A binder for this site on an AcrR family transcriptional regulator from Pseudomonadota has to solve a mixed chemical problem. The surface is mostly helical and rich in alanine, leucine and proline, whose side chains offer no hydrogen bonds, yet it also carries aspartates, a lysine and an arginine, which are costly to bury without partners.

Target sequence: MPPRSYVSPARSAAAAETRERVIEAASRTLRDESIARFSLDTVAKAAGVTRLTVYNQFGSRRGLLEAVFDEIARHGGLQQLADAMTMADPRAALDRMVEIFCGFWSRDSAVGRLHDAMATDPEFAEAVRERNERRRRGVTALIDRIAGKSASPQARKDAVDLIFALTSYPTFASLSAGRSGDEVCRVVQAACHAALAPLSLSNPSS

Starting binder, a 74-residue minibinder: SKKKKKKAARNLAASFFPFEQAWIRVKEVAERILKQSDGDNEDGKVLREVFEALEEYFEEEFEKFLERLKEAAQ

Backbone model:
């Protein structure tokens, strides 16, 4: 006999399909409109479902934003970070990480508009801050591999702090006037190389 | 309304202050690295250029923040 809370496989598949449609509609809303128009009502209309259906799937406007951010990240190529973090050469991994983020920042102009909305939407700012902390942890892991045990704690912290800032949207935006995304990427990579210099106590010869 | 203006001002301040503190730390780190390493090599020149661009960006964002605080205080 089925459990009290049993949901049939057909109902579970239908709920998953509905969730995907709502996320797709929410993503379009952010791309084509503004964060001020982003609401459970607006997204429900765009997805062809009720506001209650959206609420049941995501729990809140915040929950919907989190799901949309995950979709934007996946579409923008951020899932590639997992492979980059496993590269044998951590310096090459850092260069690849920069490529992935620069590609992300340049691929979808809506991402820039979403970042600009942080100043007016605390739920949005919180979600972005949590994503930035994931990036900081990734940078920290690479710096730990590059530095090994010989670098001072201060040198490691300085490299993490600077590279975290160098790989951020503000840095990308600051460098984008008059440059392609590929040009920005090369500039950020070179800046990150300079930020790594204190982790080595020796200078290259010549 | 006054209530909406106060909420907007608090939201703006909350977004900026963590941002400003991160910038102060980054500026200190960048200056230290450029003094300690060969800032004249190609990578060091690039870091200096990025630092200057980023400094201009944060100065502009800070001015925008101050303008919105003035509007919210009215």
């Amino acid at each position: 006999m089925p459990p009290r809370s049993y949901v049939s496989p057909a109902r579970s598949a239908a709920a998953a399909e509905t969730r995907e449609r709502v996320i797709e509609a929410a993503s379009r809303t952010l791309r084509d409109e503004s964060i001020a128009r982003f609401s459970l009502d607006t997204v429900a209309k765009a997805a062809g479902v009720t506001r209650l259906t959206v609420y049941n799937q995501f729990g809140s406007r915040r929950g919907l934003l989190e799901a949309v951010f995950d979709e934007i990240a996946r579409h923008g190529g951020l899932q590639q970070l997992a492979d980059a973090m496993t590269m044998a050469d951590p310096r090459a991994a850092l260069d690849r990480m920069v490529e992935i983020f620069c590609g992300f920042w340049s691929r979808d102009s809506a991402v820039g508009r979403l970042h600009d909305a942080m100043a007016t939407d605390p739920e949005f700012a919180e979600a972005v801050r949590e994503r930035n902390e994931r990036r900081r942890r990734g940078v920290t892991a690479l710096i730990d591999r590059i530095a090994g045990k010989s670098a001072s704690p201060q040198a490691r912290k300085d490299a993490v702090d600077l590279i975290f800032a160098l790989t951020s949207y503000p840095t990308f935006a600051s460098l984008s006037a008059g440059r392609s995304g590929d040009e920005v990427c090369r500039v950020v990579q070179a800046a990150c190389h300079a930020a790594l210099a204190p982790l080595s106590l020796s200078n290259p010869s010549s | 309304s006054k209530k909406k203006k106060k909420k907007a001002a608090r939201n703006l301040a909350a977004s900026f202050f963590p941002f400003e503190q991160a910038w102060i730390r980054v500026k200190e780190v960048a200056e230290r690295i450029l003094k300690q390493s060969d800032g004249d090599n190609e990578d060091g020149k690039v870091l200096r250029e990025v630092f200057e661009a980023l400094e201009e960006y944060f100065e502009e964002e800070f001015e925008k923040f101050l303008e919105r605080l003035k509007e919210a205080a009215q």

All structures and binding effects described here are predicted by computation, and none is measured. Each round mutates the baseline, the best design so far, and is compared with it. Mutations are always in the binder, which meets the target through helices 1 and 2.

## Round 1: F19N

F19N ranks worse. In helix 1, F19 rests against the target's P170, whereas N19 has no lasting contact. A small polar amide is probably a poor substitute for an aromatic ring beside proline. Contacts gained elsewhere, including a salt bridge from binder R25 to target D158, do not compensate, and F19 stays.

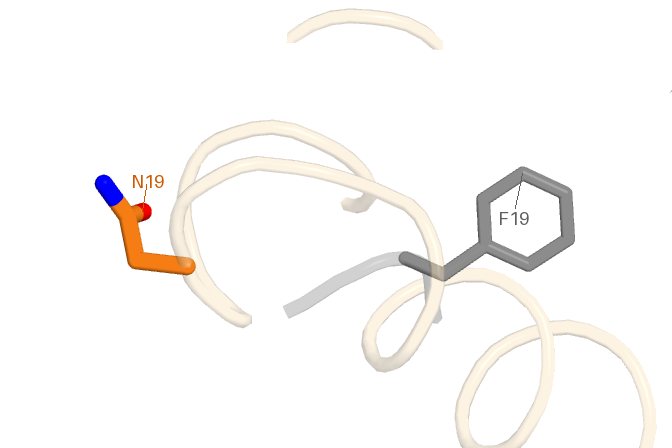
F19N with the old binder laid onto the new pose, in the close-up colours of gray for the old side chain, orange for the new and blue for target residues, none of which is near enough to draw here. Dashes in these pictures mark polar contacts in a single prediction; some don't hold up in repeat predictions, and the text doesn't count them.

## Round 2: L47Q

L47Q is predicted to diminish binding sharply. L47, in helix 2, sits among the target's L162, L166, A191 and A194. With glutamine, the model cannot place the binder reliably, plausibly because the amide would be buried without hydrogen-bond partners. The mutation is dropped.

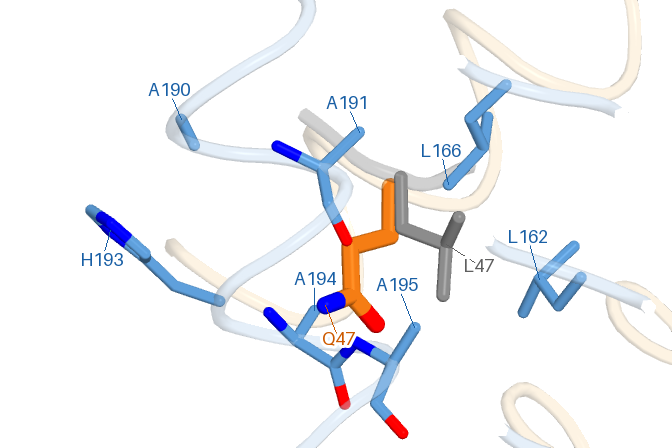
L47Q laid onto the earlier design's pose, with target L162, L166, A191, A194 and neighbours.

## Round 3: R32E

R32E is expected to hurt. The helix 1 arginine forms a salt bridge with target D158, while E32 holds on to nothing. The charge reversal likely trades attraction for repulsion. Binder R25 picks up D158 instead, but that is not enough, so R32 remains.

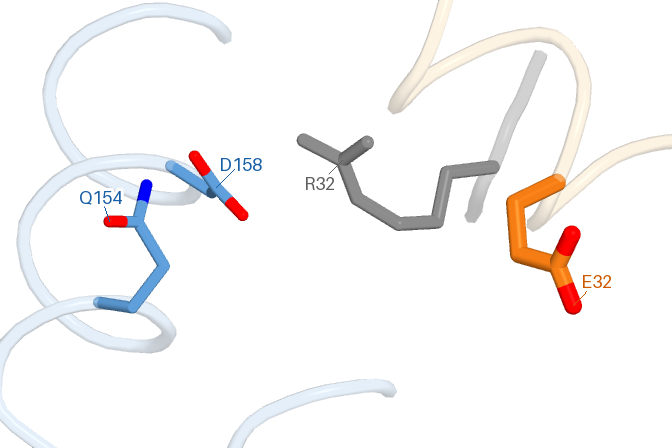
R32E beside target Q154 and D158.

## Round 4: V50M

With V50M, the binder is far less likely to bind, by the model. V50, in helix 2, touches the target's L175 and A191, and the variant has no trustworthy pose. Methionine is also nonpolar, so its extra length is the likelier problem. Valine is retained.

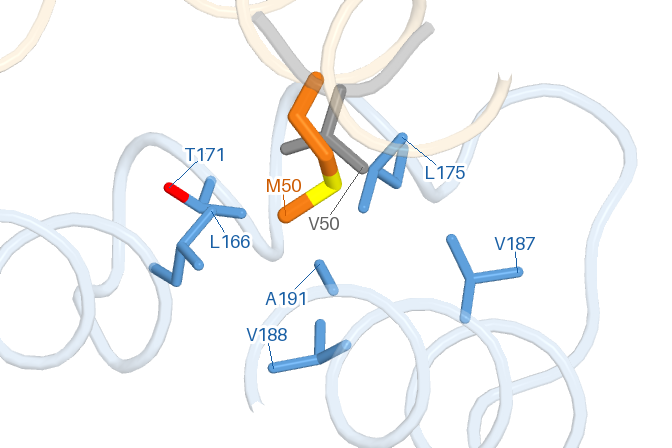
V50M among target L166, T171, L175, V187, V188 and A191.

## Round 5: I33R and L54Y

Together, I33R and L54Y rank worse. In helix 1, I33 lies against target A195 and P198; R33 keeps P198 and hydrogen-bonds to the backbone of A194 and A195. In helix 2, Y54 meets target P170 and T171 just as L54 does. However, binder L47 loses L162 and L166, and V46 loses V187. The larger side chains may unseat helix 2, though neither can be blamed alone. Both are discarded.

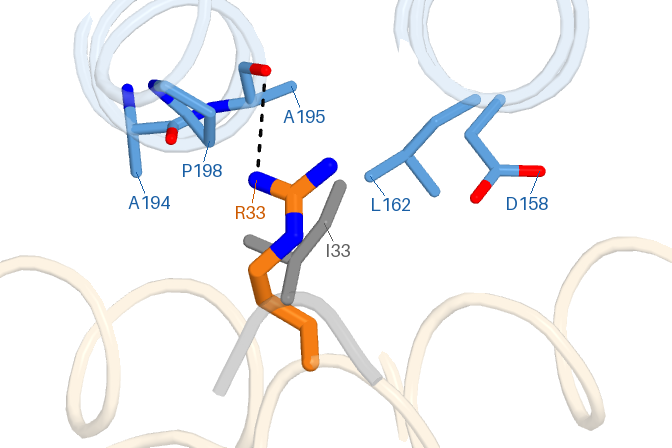
I33R near target L162, A194, A195 and P198.

## Round 6: V29I

V29I is predicted to boost binding. This helix 1 valine touches target D158, and isoleucine keeps that contact while reaching L162. The added carbon probably fills a nonpolar gap without giving up valine's branched shape. Binder R25 also pairs with D158, and L47 loses touch with L162. I29 joins the baseline.

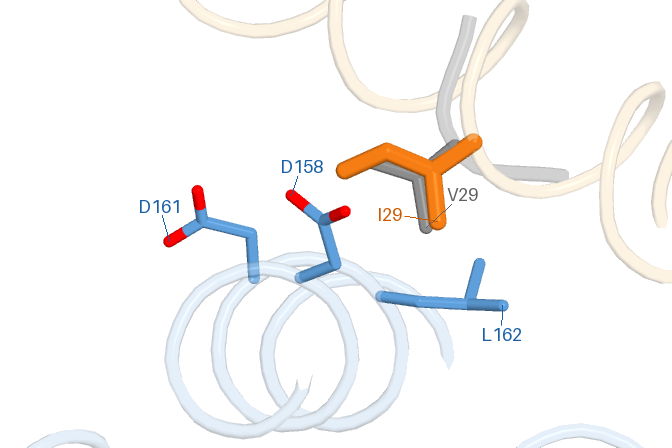
V29I with target D158, D161 and L162.

## Round 7: V26I and I29R

The combination of V26I and I29R ranks far worse. In this baseline, V26 in helix 1 contacts target L162 and A165, but I26 keeps only A165. R29 gives up L162 for salt bridges with D158 and D161, and lies close to the like-charged K157. Meanwhile, binder R25 loses its own bridges to those aspartates. The design appears to sacrifice nonpolar contact merely to swap one arginine for another, although the mutations' effects cannot be separated. Neither is kept.

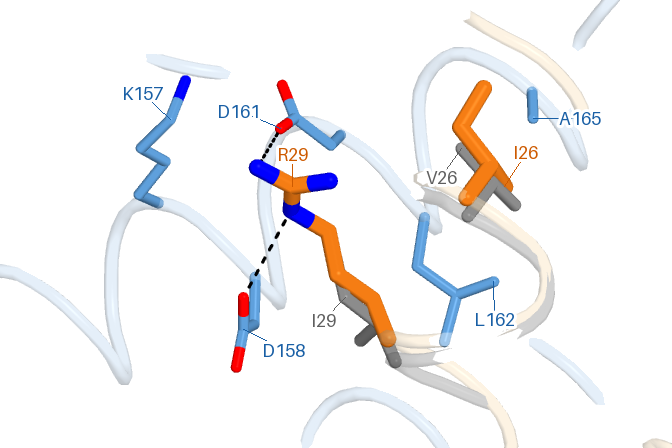
V26I and I29R facing target K157, D158, D161, L162 and A165.

## Round 8: I33F

I33F makes binding less likely, by the model. Where I33 now touches only target P198, the ring also reaches A194 and A197. Binder E49 gains a salt bridge with R179, and V50 meets L166, but L47 loses A194 and V46 loses V187. As in round 5, a bulkier residue here accompanies lost helix 2 contacts, which suggests crowding. I33 stays.

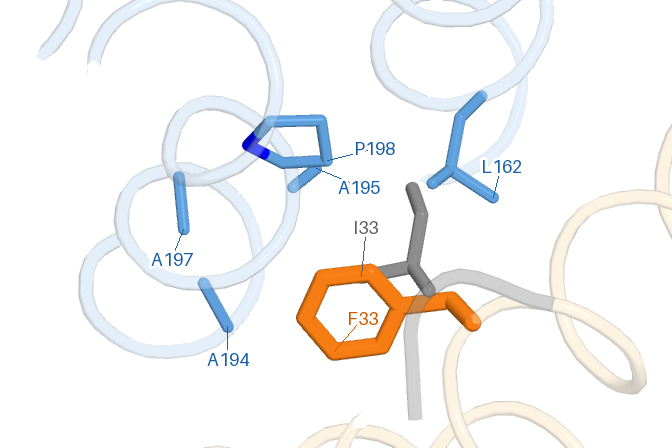
I33F beside target L162, A194, A195, A197 and P198.

## Round 9: I33L and V50L

I33L with V50L is expected to hurt badly. The baseline's I33 touches target P198 and its V50 touches L175, but the double mutant's placement is too uncertain to assign contacts. Overfilling position 50 would agree with round 4, yet I33L may also contribute. The baseline is unchanged.

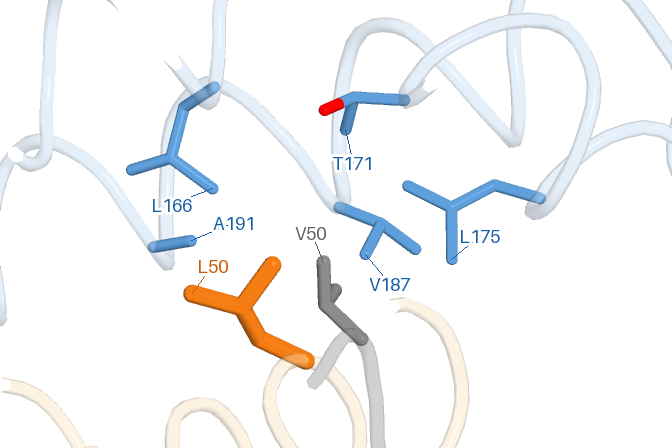
V50L among target L166, T171, L175, V187 and A191.

## Round 10: R25K and L47E

R25K plus L47E is predicted to diminish binding severely. In the baseline, R25 in helix 1 bridges to target D158 and D161, while L47 lies against L166, A191 and A194. No dependable pose emerges for the variant. Burying a carboxylate at 47 is the likelier cause, given round 2, but this pair does not isolate it. Both mutations are dropped.

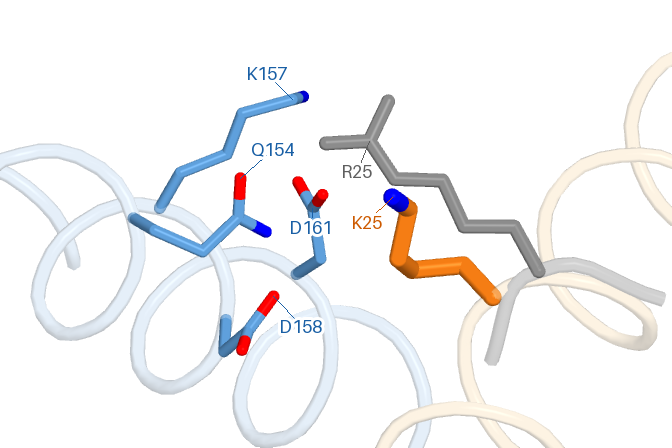
R25K near target Q154, K157, D158 and D161.

## Round 11: D40E

D40E ranks about the same. Neither acid at this loop position makes a persistent contact with the target, so the extra length probably has nothing to act on. D40 remains.

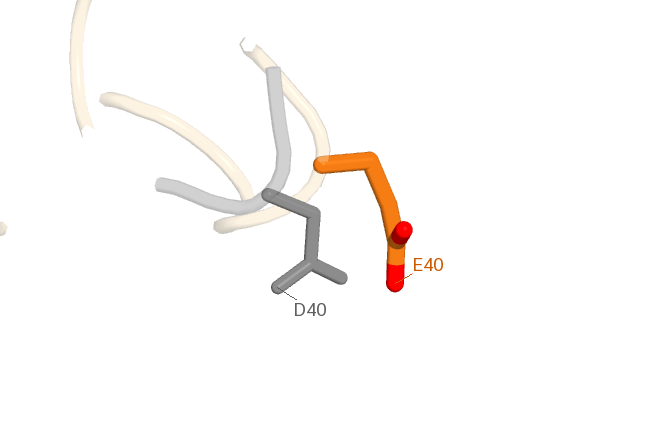
D40E, with no target residue near enough to draw.

## Round 12: Q36G and V46A

Q36G with V46A is expected to help. Position 36, in helix 1, does not engage the target as either residue. In helix 2, A46 retains valine's contacts with target A190 and A191 but gives up V187. Binder D43 gains A190 and H193, and E49 forms a salt bridge with R179. The smaller side chain may let helix 2 settle closer, or glycine may relax the end of helix 1. Credit cannot be divided, and both enter the baseline.

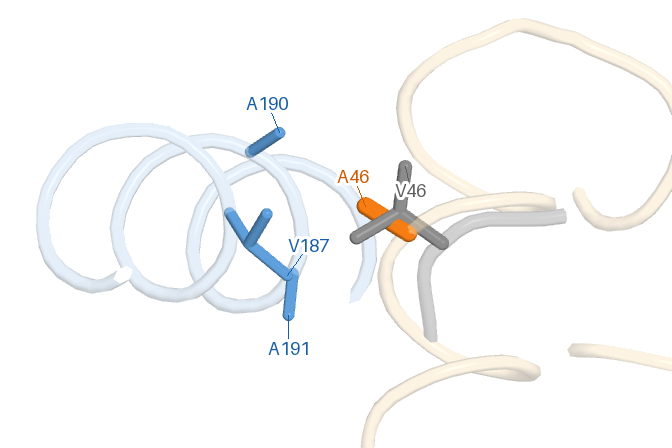
V46A against target V187, A190 and A191.

## Round 13: D43N

D43N leaves predicted binding essentially unchanged. Both residues at this helix 2 position touch target A190, H193 and A194, suggesting that the negative charge matters little. Binder Y57 gains a contact with S174 to no clear benefit, and D43 is kept.

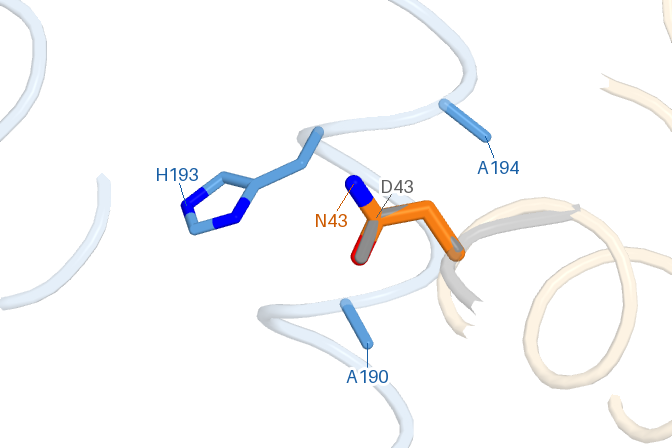
D43N beside target A190, H193 and A194.

## Round 14: S15Y

S15Y makes the binder more likely to bind, by the model. Although this helix 1 serine touches target A119 in the starting design, it has no stable contact in the current baseline. Tyrosine reaches both M118 and A119, probably covering nonpolar surface that serine is too short to use. Y15 is carried forward.

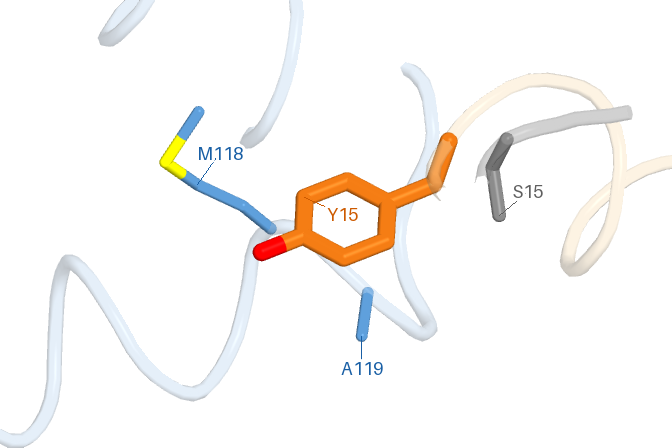
S15Y with target M118 and A119.

## Round 15: L47A

L47A ranks much worse. Leucine contacts target L162, L166, A191 and A194, whereas alanine keeps only A191, and neighbouring binder A46 loses its own contact with A191. The likely result is a cavity. Together with round 2, this suggests that the position needs both bulk and nonpolar character, so L47 stays.

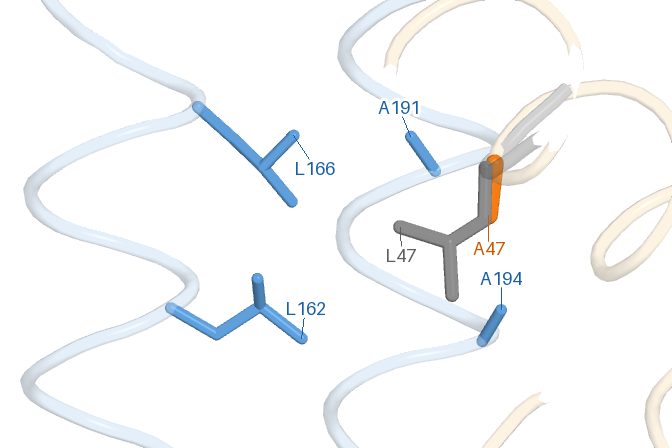
L47A among target L162, L166, A191 and A194.

## Round 16: N11D

N11D is expected neither to help nor to hurt. In helix 1, both side chains touch target P122. They are nearly the same shape, and the added charge seems unimportant here. The baseline keeps N11.

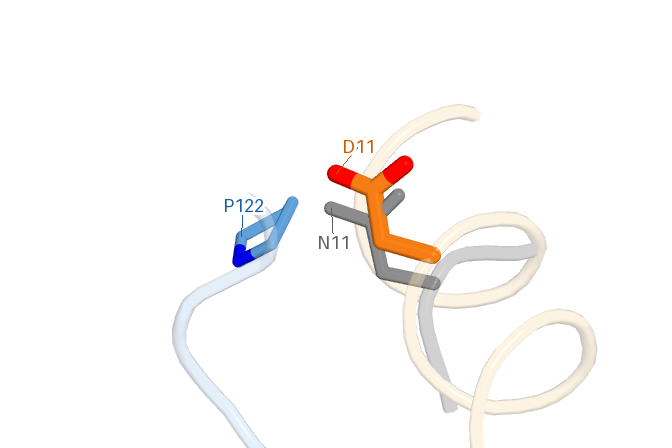
N11D beside target P122.

## Round 17: R25K

R25K alone is predicted to diminish binding. Lysine preserves the salt bridge with target D161 and remains near the like-charged K157, but lacks arginine's additional close packing against D161. Binder V26 gains L162 without making up the difference. Arginine's broad, flat guanidinium group may fit better, and R25 is retained.

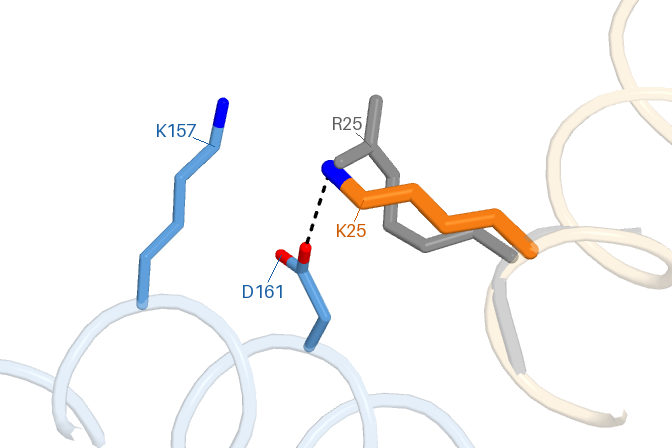
R25K with target K157 and D161.

## What the target wants

The best design carries S15Y, V29I, Q36G and V46A. It ranks far better than the start, and its interface is predicted with confidence.

Final sequence: SKKKKKKAARNLAAYFFPFEQAWIRVKEIAERILKGSDGDNEDGKALREVFEALEEYFEEEFEKFLERLKEAAQ

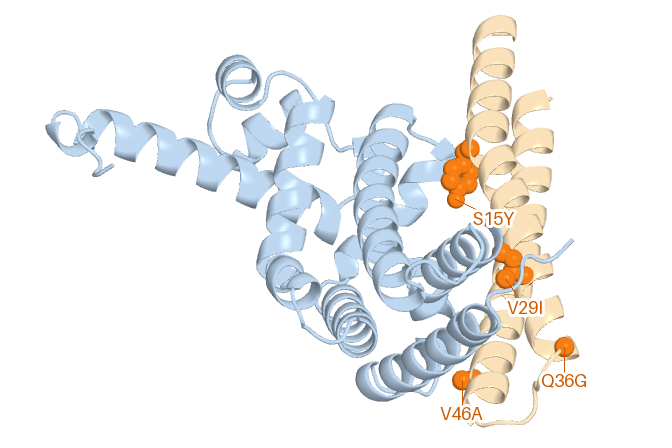
The final complex, with the target pale blue, the binder pale orange and side chains that differ from the start as orange spheres.

The predictions favor a closely fitted nonpolar core on binder helix 2: leucine at 47 against target L162, L166, A191 and A194, and compact valine at 50 against L166 and A191. Alanine suits 46, though it is tested only alongside G36. Binder L54 and Y57 extend the interface to target P170, and E49 pairs with R179.

On helix 1, the predictions favor tyrosine at 15 for target M118 and A119, isoleucine at 29 for L162, and isoleucine at 33 for P198. Phenylalanine is preferred to asparagine at 19, although it makes no steady contact in the final model. Arginines at 25 and 32 complement target D161 and D158. Conservative swaps at 11, 40 and 43 make little predicted difference.

The changes to avoid, by the model, are a polar or small residue at 47, longer side chains at 50, extra bulk at 33, an acid at 32 and lysine at 25. New salt bridges or hydrogen bonds are not favored in the variants where they come with lost nonpolar contact around target L162.